The starting design was a 65-residue, three-helix minibinder that lay with its first and third helices against the strands and loops of its target, a DUF1905 domain-containing protein from the Terrabacteria group.

Target sequence: MQLQVQGEIWYWRGPAPFHFVTVPLAESEMIHEIASVVTYGWGMIPAKVTLGATTVTTALWPKDGGYIVPIKKALQDRAGVTVDDVVELTLDIDA

Starting binder sequence: DNELRILMILADATIDMLEESADDGSKVAAAMLKKLRKAKRQGDVEAQRKQVNQYKDYIKNNPHQ

Backbone model:
């Protein structure tokens, strides 16, 4: 499954701070439909995330009834984006 | 099998995220990173599951603002 996701990069100040993009509701529902096939009960979903010209392997994390995408600093730096910027991501989920 | 493959991907993703958080000064991230790296080095599947699930719980239970 390949999805296009658009969203704002936000910073989570939690116990282990990181940057994320929230997957919009419609795309989250599509991801949720295949979650039982790809997660084996984990809730997290292995995915490749492409931002600009850079692709990384990571996981999509369940939060607030949907999913969030980690955006590590290397992705931000290579694409020239930062917190509060709206970005478009390609998500590749192997299902 | 696929469950172990998925755990390996999840553990690697978790390490990558914790490394960045620890580099930014998070003591919580540094402690989790140390435990997860040890579990991976020892081939301890259950300890890896525990740490990945703990990180998931932090994300789920803490507001993003």
């Amino acid at each position: 499954m390949q999805l296009q996701v658009q969203g704002e990069i936000w910073y989570w100040r939690g116990p282990a701070p990181f940057h994320f993009v929230t997957v919009p509701l419609a795309e989250s529902e599509m991801i949720h439909e295949i979650a039982s096939v790809v997660t084996y009960g984990w809730g997290m979903i292995p995915a490749k995330v492409t931002l600009g010209a850079t692709t990384v392997t990571t996981a999509l994390w369940p939060k607030d009834g949907g999913y969030i995408v980690p955006i590590k600093k290397a992705l931000q730096d290579r694409a020239g984006v930062t917190v509060d910027d709206v970005v478009e991501l390609t998500l590749d989920i192997d299902a | 099998d696929n469950e172990l493959r998925i755990l390996m991907i999840l553990a690697d993703a978790t390490i990558d995220m914790l490394e960045e958080s620890a580099d930014d000064g998070s003591k919580v991230a540094a402690a989790m990173l140390k435990k997860l790296r040890k579990a991976k080095r020892q081939g301890d599947v259950e300890a890896q599951r525990k740490q990945v699930n703990q990180y998931k719980d932090y994300i789920k239970n803490n507001p993003h603002q």

Helix 1 ran from target Tyr40 and Trp42 to target Phe18 and Lys72, while helix 3 crossed target Trp42, Met44 and Trp61. Helix 2 met target Pro15 and Ala16, and the binder's tail reached target Trp10 and Trp12. All structures and effects described here came from a structure prediction model, and real binding may differ.

The first step combined p.Glu3Met in helix 1 with p.His64Arg in the tail, and predicted binding improved. Met3 kept the contact with target Tyr40 and added Trp42, while Arg64 stayed against target Trp10 and formed a salt bridge with Glu8. Either the nonpolar contact or the charge pair could have helped, and both mutations entered the current lead, the best design so far.

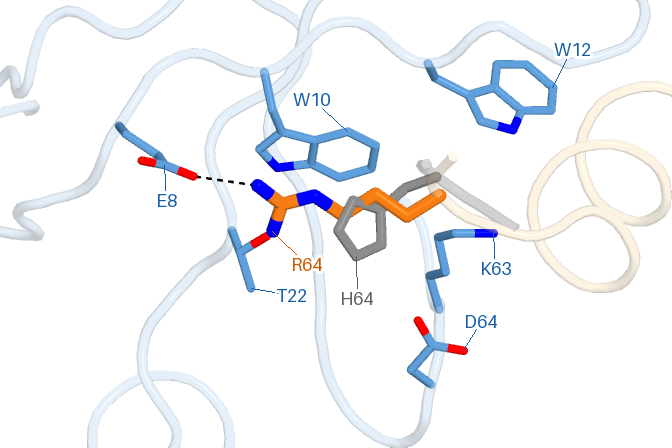
p.His64Arg near target Glu8, Trp10 and Trp12, with the old side chain gray, the new one orange and target residues blue. Throughout, dashed lines are the polar contacts of just the one model drawn; some don't hold up in repeat predictions, and the text doesn't count them.

Step 2 introduced p.Asp16Pro in helix 1, p.Val28Ala in helix 2 and p.Asn62Ile in the tail, and scored below the current lead. Pro16 lost the salt bridge to target Lys72, and Ala28 no longer reached target Pro15. Ile62 exchanged target Pro15 for Trp10 and Phe20. Proline also tends to disrupt helices, although no single cause was isolated. All three were dropped.

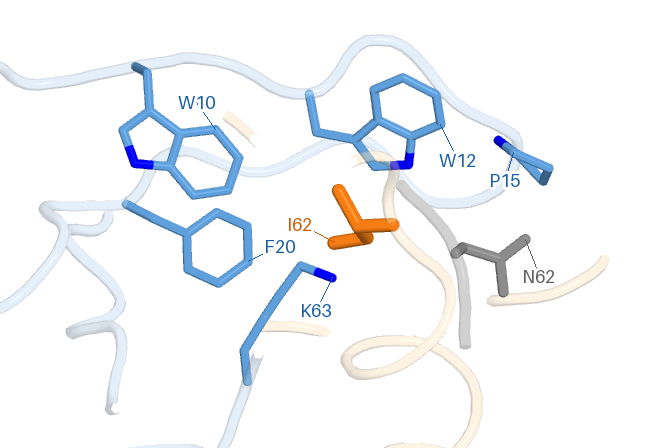
p.Asn62Ile among target Trp10, Trp12, Pro15, Phe20 and Lys63.

With p.Asn2Glu, at the start of helix 1, predicted binding was unchanged. Asn2 had hydrogen-bonded to target Tyr40, whereas glutamate found no lasting partner, suggesting that this bond mattered little. Asn2 stayed.

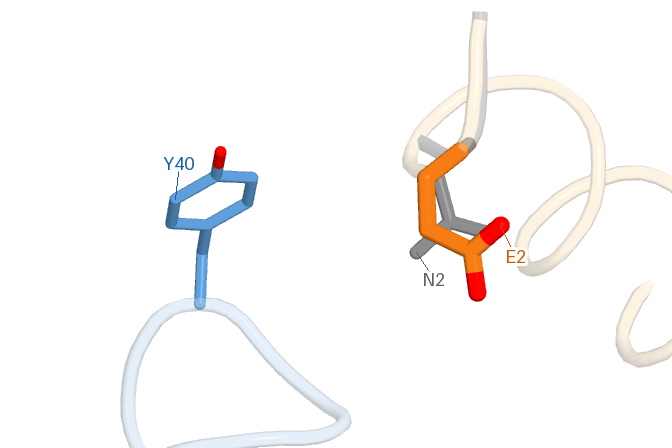
p.Asn2Glu beside target Tyr40.

Step 4 made p.Asn62Tyr in the tail, and computed binding went up. Like asparagine, tyrosine lay against target Trp12 and Pro15 and hydrogen-bonded through its backbone to target Lys63. Since the partners were the same, the gain probably came from a broad aromatic ring covering the tryptophan and proline better than a small amide could. Tyr62 was carried forward.

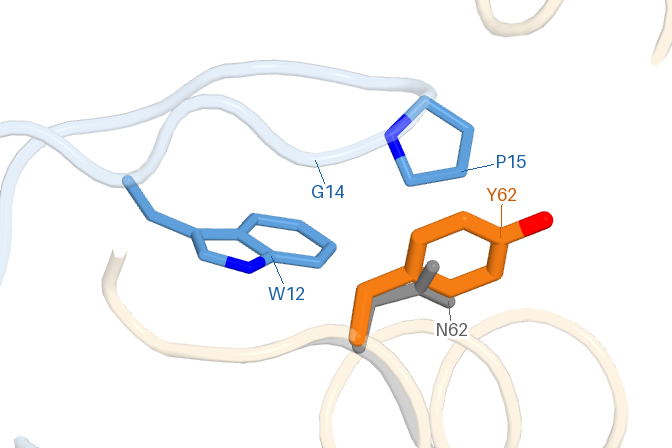
p.Asn62Tyr with target Trp12, Gly14 and Pro15.

Next, p.Lys60Arg in helix 3 scored level with the current lead. Both long, positive side chains rested on target Pro62, so the exchange offered little new chemistry and was not kept.

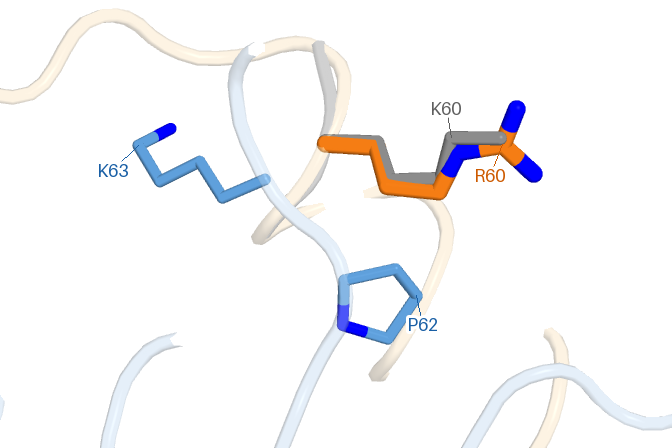
p.Lys60Arg near target Pro62 and Lys63.

Step 6 changed each helix, with p.Leu10Phe, p.Lys34Thr and p.Asn53Met, and the design was predicted to bind better. Leu10 had touched target Trp42, Met44 and Pro46, and the larger phenylalanine also reached Ile45 and Ala59. Met53 settled against target Trp42, which asparagine had only grazed, while position 34 stayed out of the interface. Fuller coverage of this hydrophobic patch was a plausible explanation, but no one mutation could take the credit. All three joined the current lead.

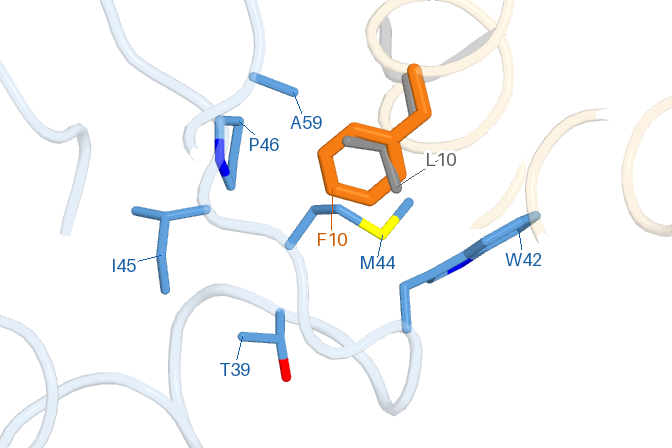
p.Leu10Phe among target Trp42, Met44, Ile45, Pro46 and Ala59.

Pairing p.Asn2Glu with p.Met8Arg in helix 1 left predicted binding unchanged. This time both asparagine and glutamate leaned on target Tyr40, and neither side chain at position 8 engaged the target steadily. The new charges seemed tolerated, but were not adopted.

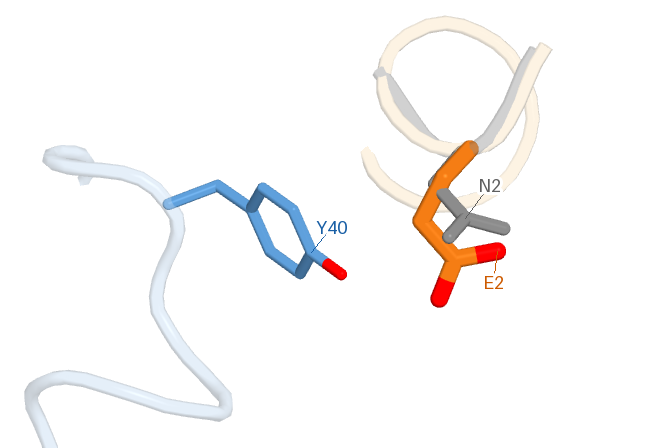
p.Asn2Glu next to target Tyr40.

In step 8, p.Val52Trp in helix 3 and p.Arg64Tyr in the tail sent computed binding sharply down. Trp52 added target Met44 to valine's contact with Trp42, but its bulk may have shifted the neighbouring side chains. Tyr64 kept target Trp10 and reached Lys63 and Asp64, yet gave up the salt bridge to Glu8. New contacts thus did not ensure a gain, and the pair was discarded.

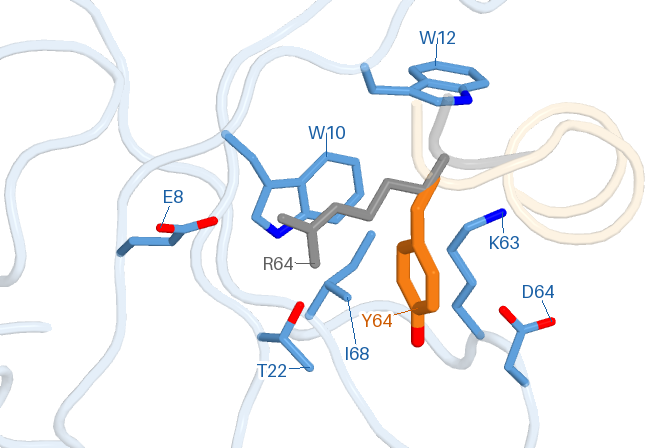
p.Arg64Tyr with target Glu8, Trp10, Lys63 and Asp64.

Step 9 combined p.Ile6Leu with the reversion p.Phe10Leu, both in helix 1, and scored about the same as the current lead. Leu6 added target Thr39 and Trp42, while Leu10 let go of target Ile45, Pro46 and Ala59. Either the effects cancelled or neither mattered much. The current lead retained Ile6 and Phe10.

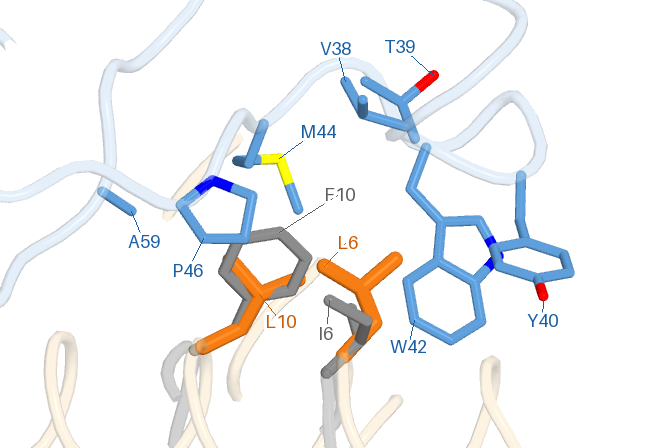
p.Ile6Leu and p.Phe10Leu near target Thr39, Tyr40, Trp42, Met44 and Pro46.

The single mutation p.Lys56Val in helix 3 reduced predicted binding. Valine still touched target Met44 and Trp61, but could not replace lysine's hydrogen bond to the backbone of target Trp42. Binder Ser21 also lost contacts with target Ala16 and Pro17. Lysine probably suited the site because its hydrocarbon stem lay along nonpolar residues while its amine reached the backbone, and valine is also a poorer helix former. Lys56 stayed.

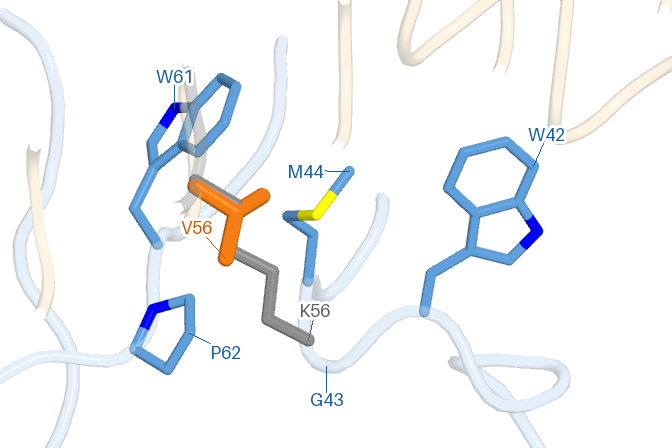
p.Lys56Val among target Trp42, Met44 and Trp61.

A design carrying p.Ile9His in helix 1 and p.Val52Trp in helix 3 was predicted to bind worse. His9 kept target Pro46 but traded contact with Thr57 for a hydrogen bond to the Thr58 backbone. Trp52 again spanned target Trp42 and Met44. Its presence in two setbacks cast suspicion on bulk there, though it had not been tested alone. Neither mutation was kept.

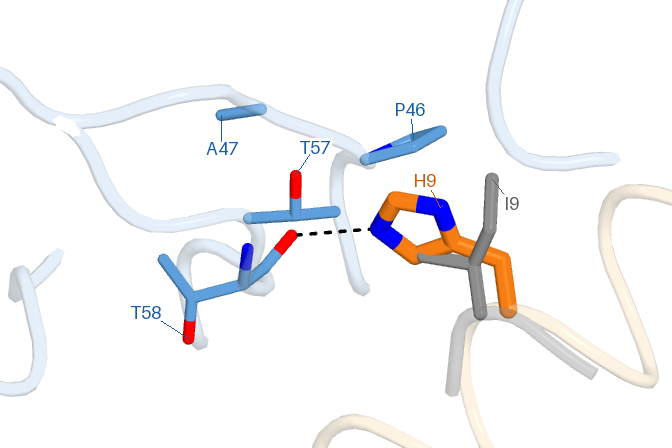
p.Ile9His beside target Pro46, Thr57 and Thr58.

Step 12 placed p.Leu7Lys and p.Ser21Asp in helix 1, and scored far below the current lead. Lys7 still met target Trp42, but brought a charge to a hydrophobic patch. Asp21 lost serine's hydrogen bonds to the backbone of target Ala16 and Pro17, as expected when a carboxylate replaces a hydroxyl donor. Helix 2 also lost contacts with target Pro15 and Ala16. Either charge could have been costly, and both were rejected.

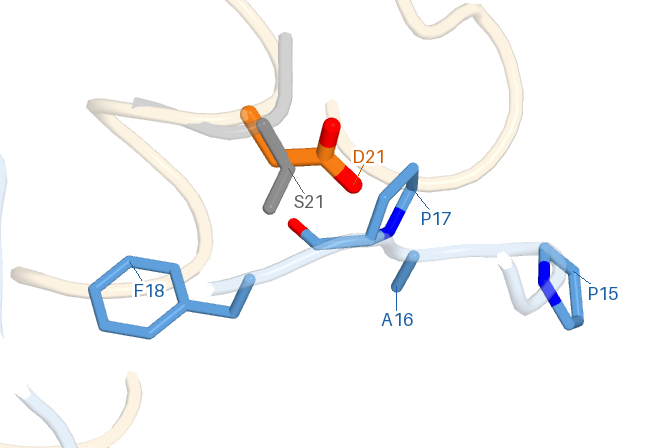
p.Ser21Asp against target Pro15, Ala16, Pro17 and Phe18.

After p.Met53Ile in helix 3 and p.Arg64Asp in the tail, computed binding went down. Ile53 preserved the contact with target Trp42, but Asp64 lost both target Trp10 and the Glu8 salt bridge, and the tail's backbone bonds to target Trp12 disappeared. A short, negative side chain near a glutamate seemed the likelier cause. The current lead stood.

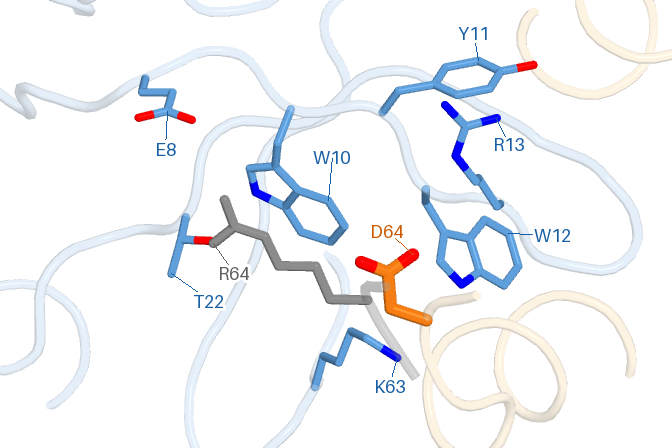
p.Arg64Asp with target Glu8, Trp10, Trp12 and Arg13.

Step 14 altered the end of helix 3 and the tail with p.Lys60Trp, p.Tyr62Trp and p.Pro63Gln, and predicted binding was greatly reduced. Trp60 rested on target Pro62, while Trp62 left target Pro15 and spread over Trp10, Arg13 and Gly14. Binder positions 62 and 63 lost their backbone bonds to target Trp12, and binder Arg64 its salt bridge. Two bulky rings and the removal of a rigid proline may have rearranged the tail. None was retained.

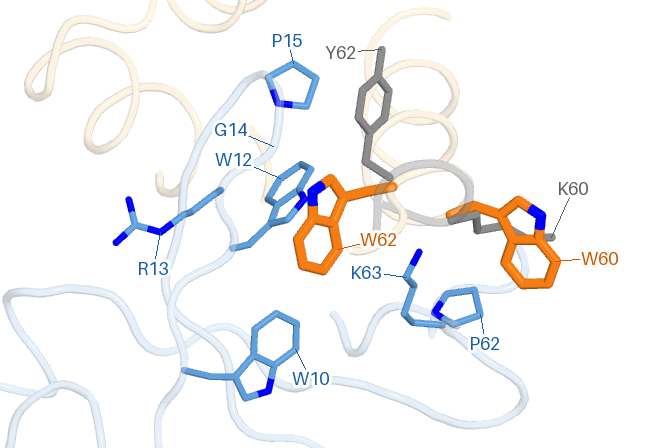
p.Tyr62Trp and p.Lys60Trp near target Trp10, Trp12, Pro15 and Pro62.

Tested alone, p.Ile6Leu in helix 1 left computed binding where it was. Leucine kept target Tyr40 and Pro46 and added Thr39 and Trp42, but binder Met3 lost target Tyr40, and binder Tyr62 lost its backbone bond to target Trp12. Gains and losses may have balanced, and the mutation was set aside.

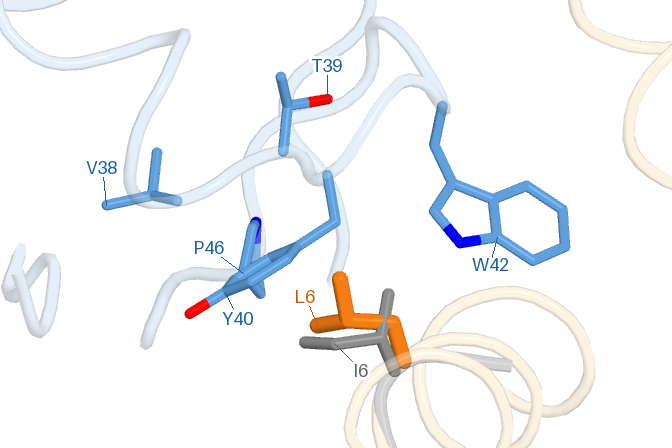
p.Ile6Leu among target Thr39, Tyr40, Trp42 and Pro46.

Step 16 joined p.Ile6Leu to p.Leu18Met, further along helix 1, and scored above the current lead. Leu6 made the same contacts as in the previous step. Flexible Met18 lay against target Ala16, which leucine had only brushed. Binder Tyr55 gained contact with target Trp12 and a hydrogen bond to the Ala16 backbone, while binder Ser21 lost its hold on Ala16. Because Leu6 alone had been neutral, Met18 appeared to make the difference, by itself or together with Leu6. Both were kept.

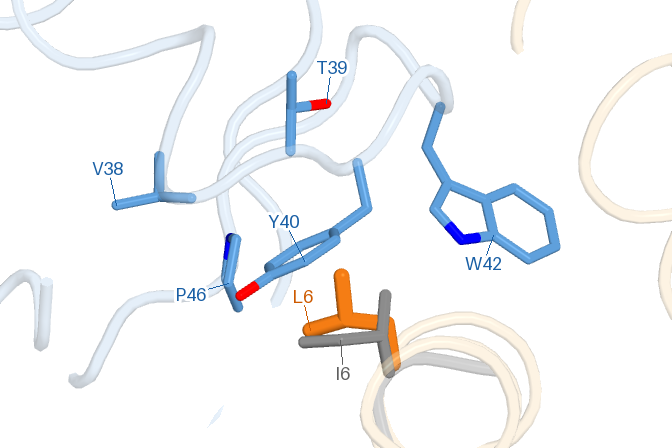
p.Ile6Leu with target Val38, Thr39, Tyr40, Trp42 and Pro46.

This design was the best overall, with a confidently modelled interface, and was predicted to bind far better than the start. It carried p.Glu3Met, p.Ile6Leu, p.Leu10Phe, p.Leu18Met, p.Lys34Thr, p.Asn53Met, p.Asn62Tyr and p.His64Arg.

Final binder sequence: DNMLRLLMIFADATIDMMEESADDGSKVAAAMLTKLRKAKRQGDVEAQRKQVMQYKDYIKNYPRQ

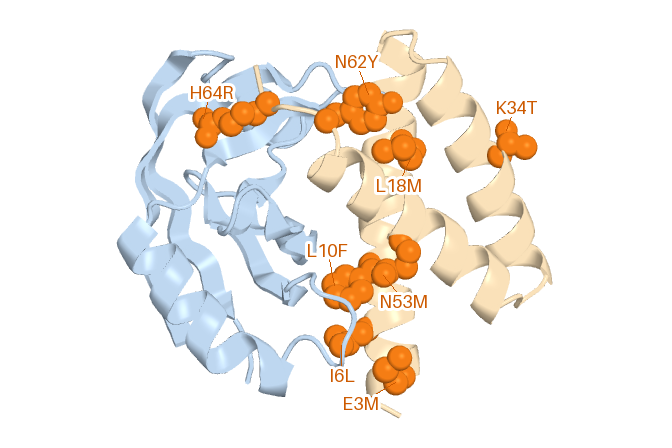
The final complex, with the target pale blue, the binder pale orange and side chains that differ from the start as orange spheres.

The predictions favored a binder that surrounded target Trp42 with nonpolar side chains at positions 3, 6, 7, 10, 52 and 53, with leucine and phenylalanine apparently similar at 10. Binder Met17 against target Phe18, Phe20 and Trp61, and binder Asp16 and Glu20 beside target Lys72, stayed in every lead. Around target Pro15 to Pro17, the favored binder residues were methionine at 18, a small hydrogen bond donor at 21 and tyrosine at 62. Long, positive side chains suited position 56, reaching the target Trp42 backbone, and position 64, pairing with target Glu8. Binder positions 2 and 8 tolerated charge. The predictions argued against valine at 56 and, less certainly because these mutations came in groups, against proline at 16, histidine at 9, charge at 7 or 21, tryptophan at 52, 60 or 62, and the loss of binder Pro63 or Arg64.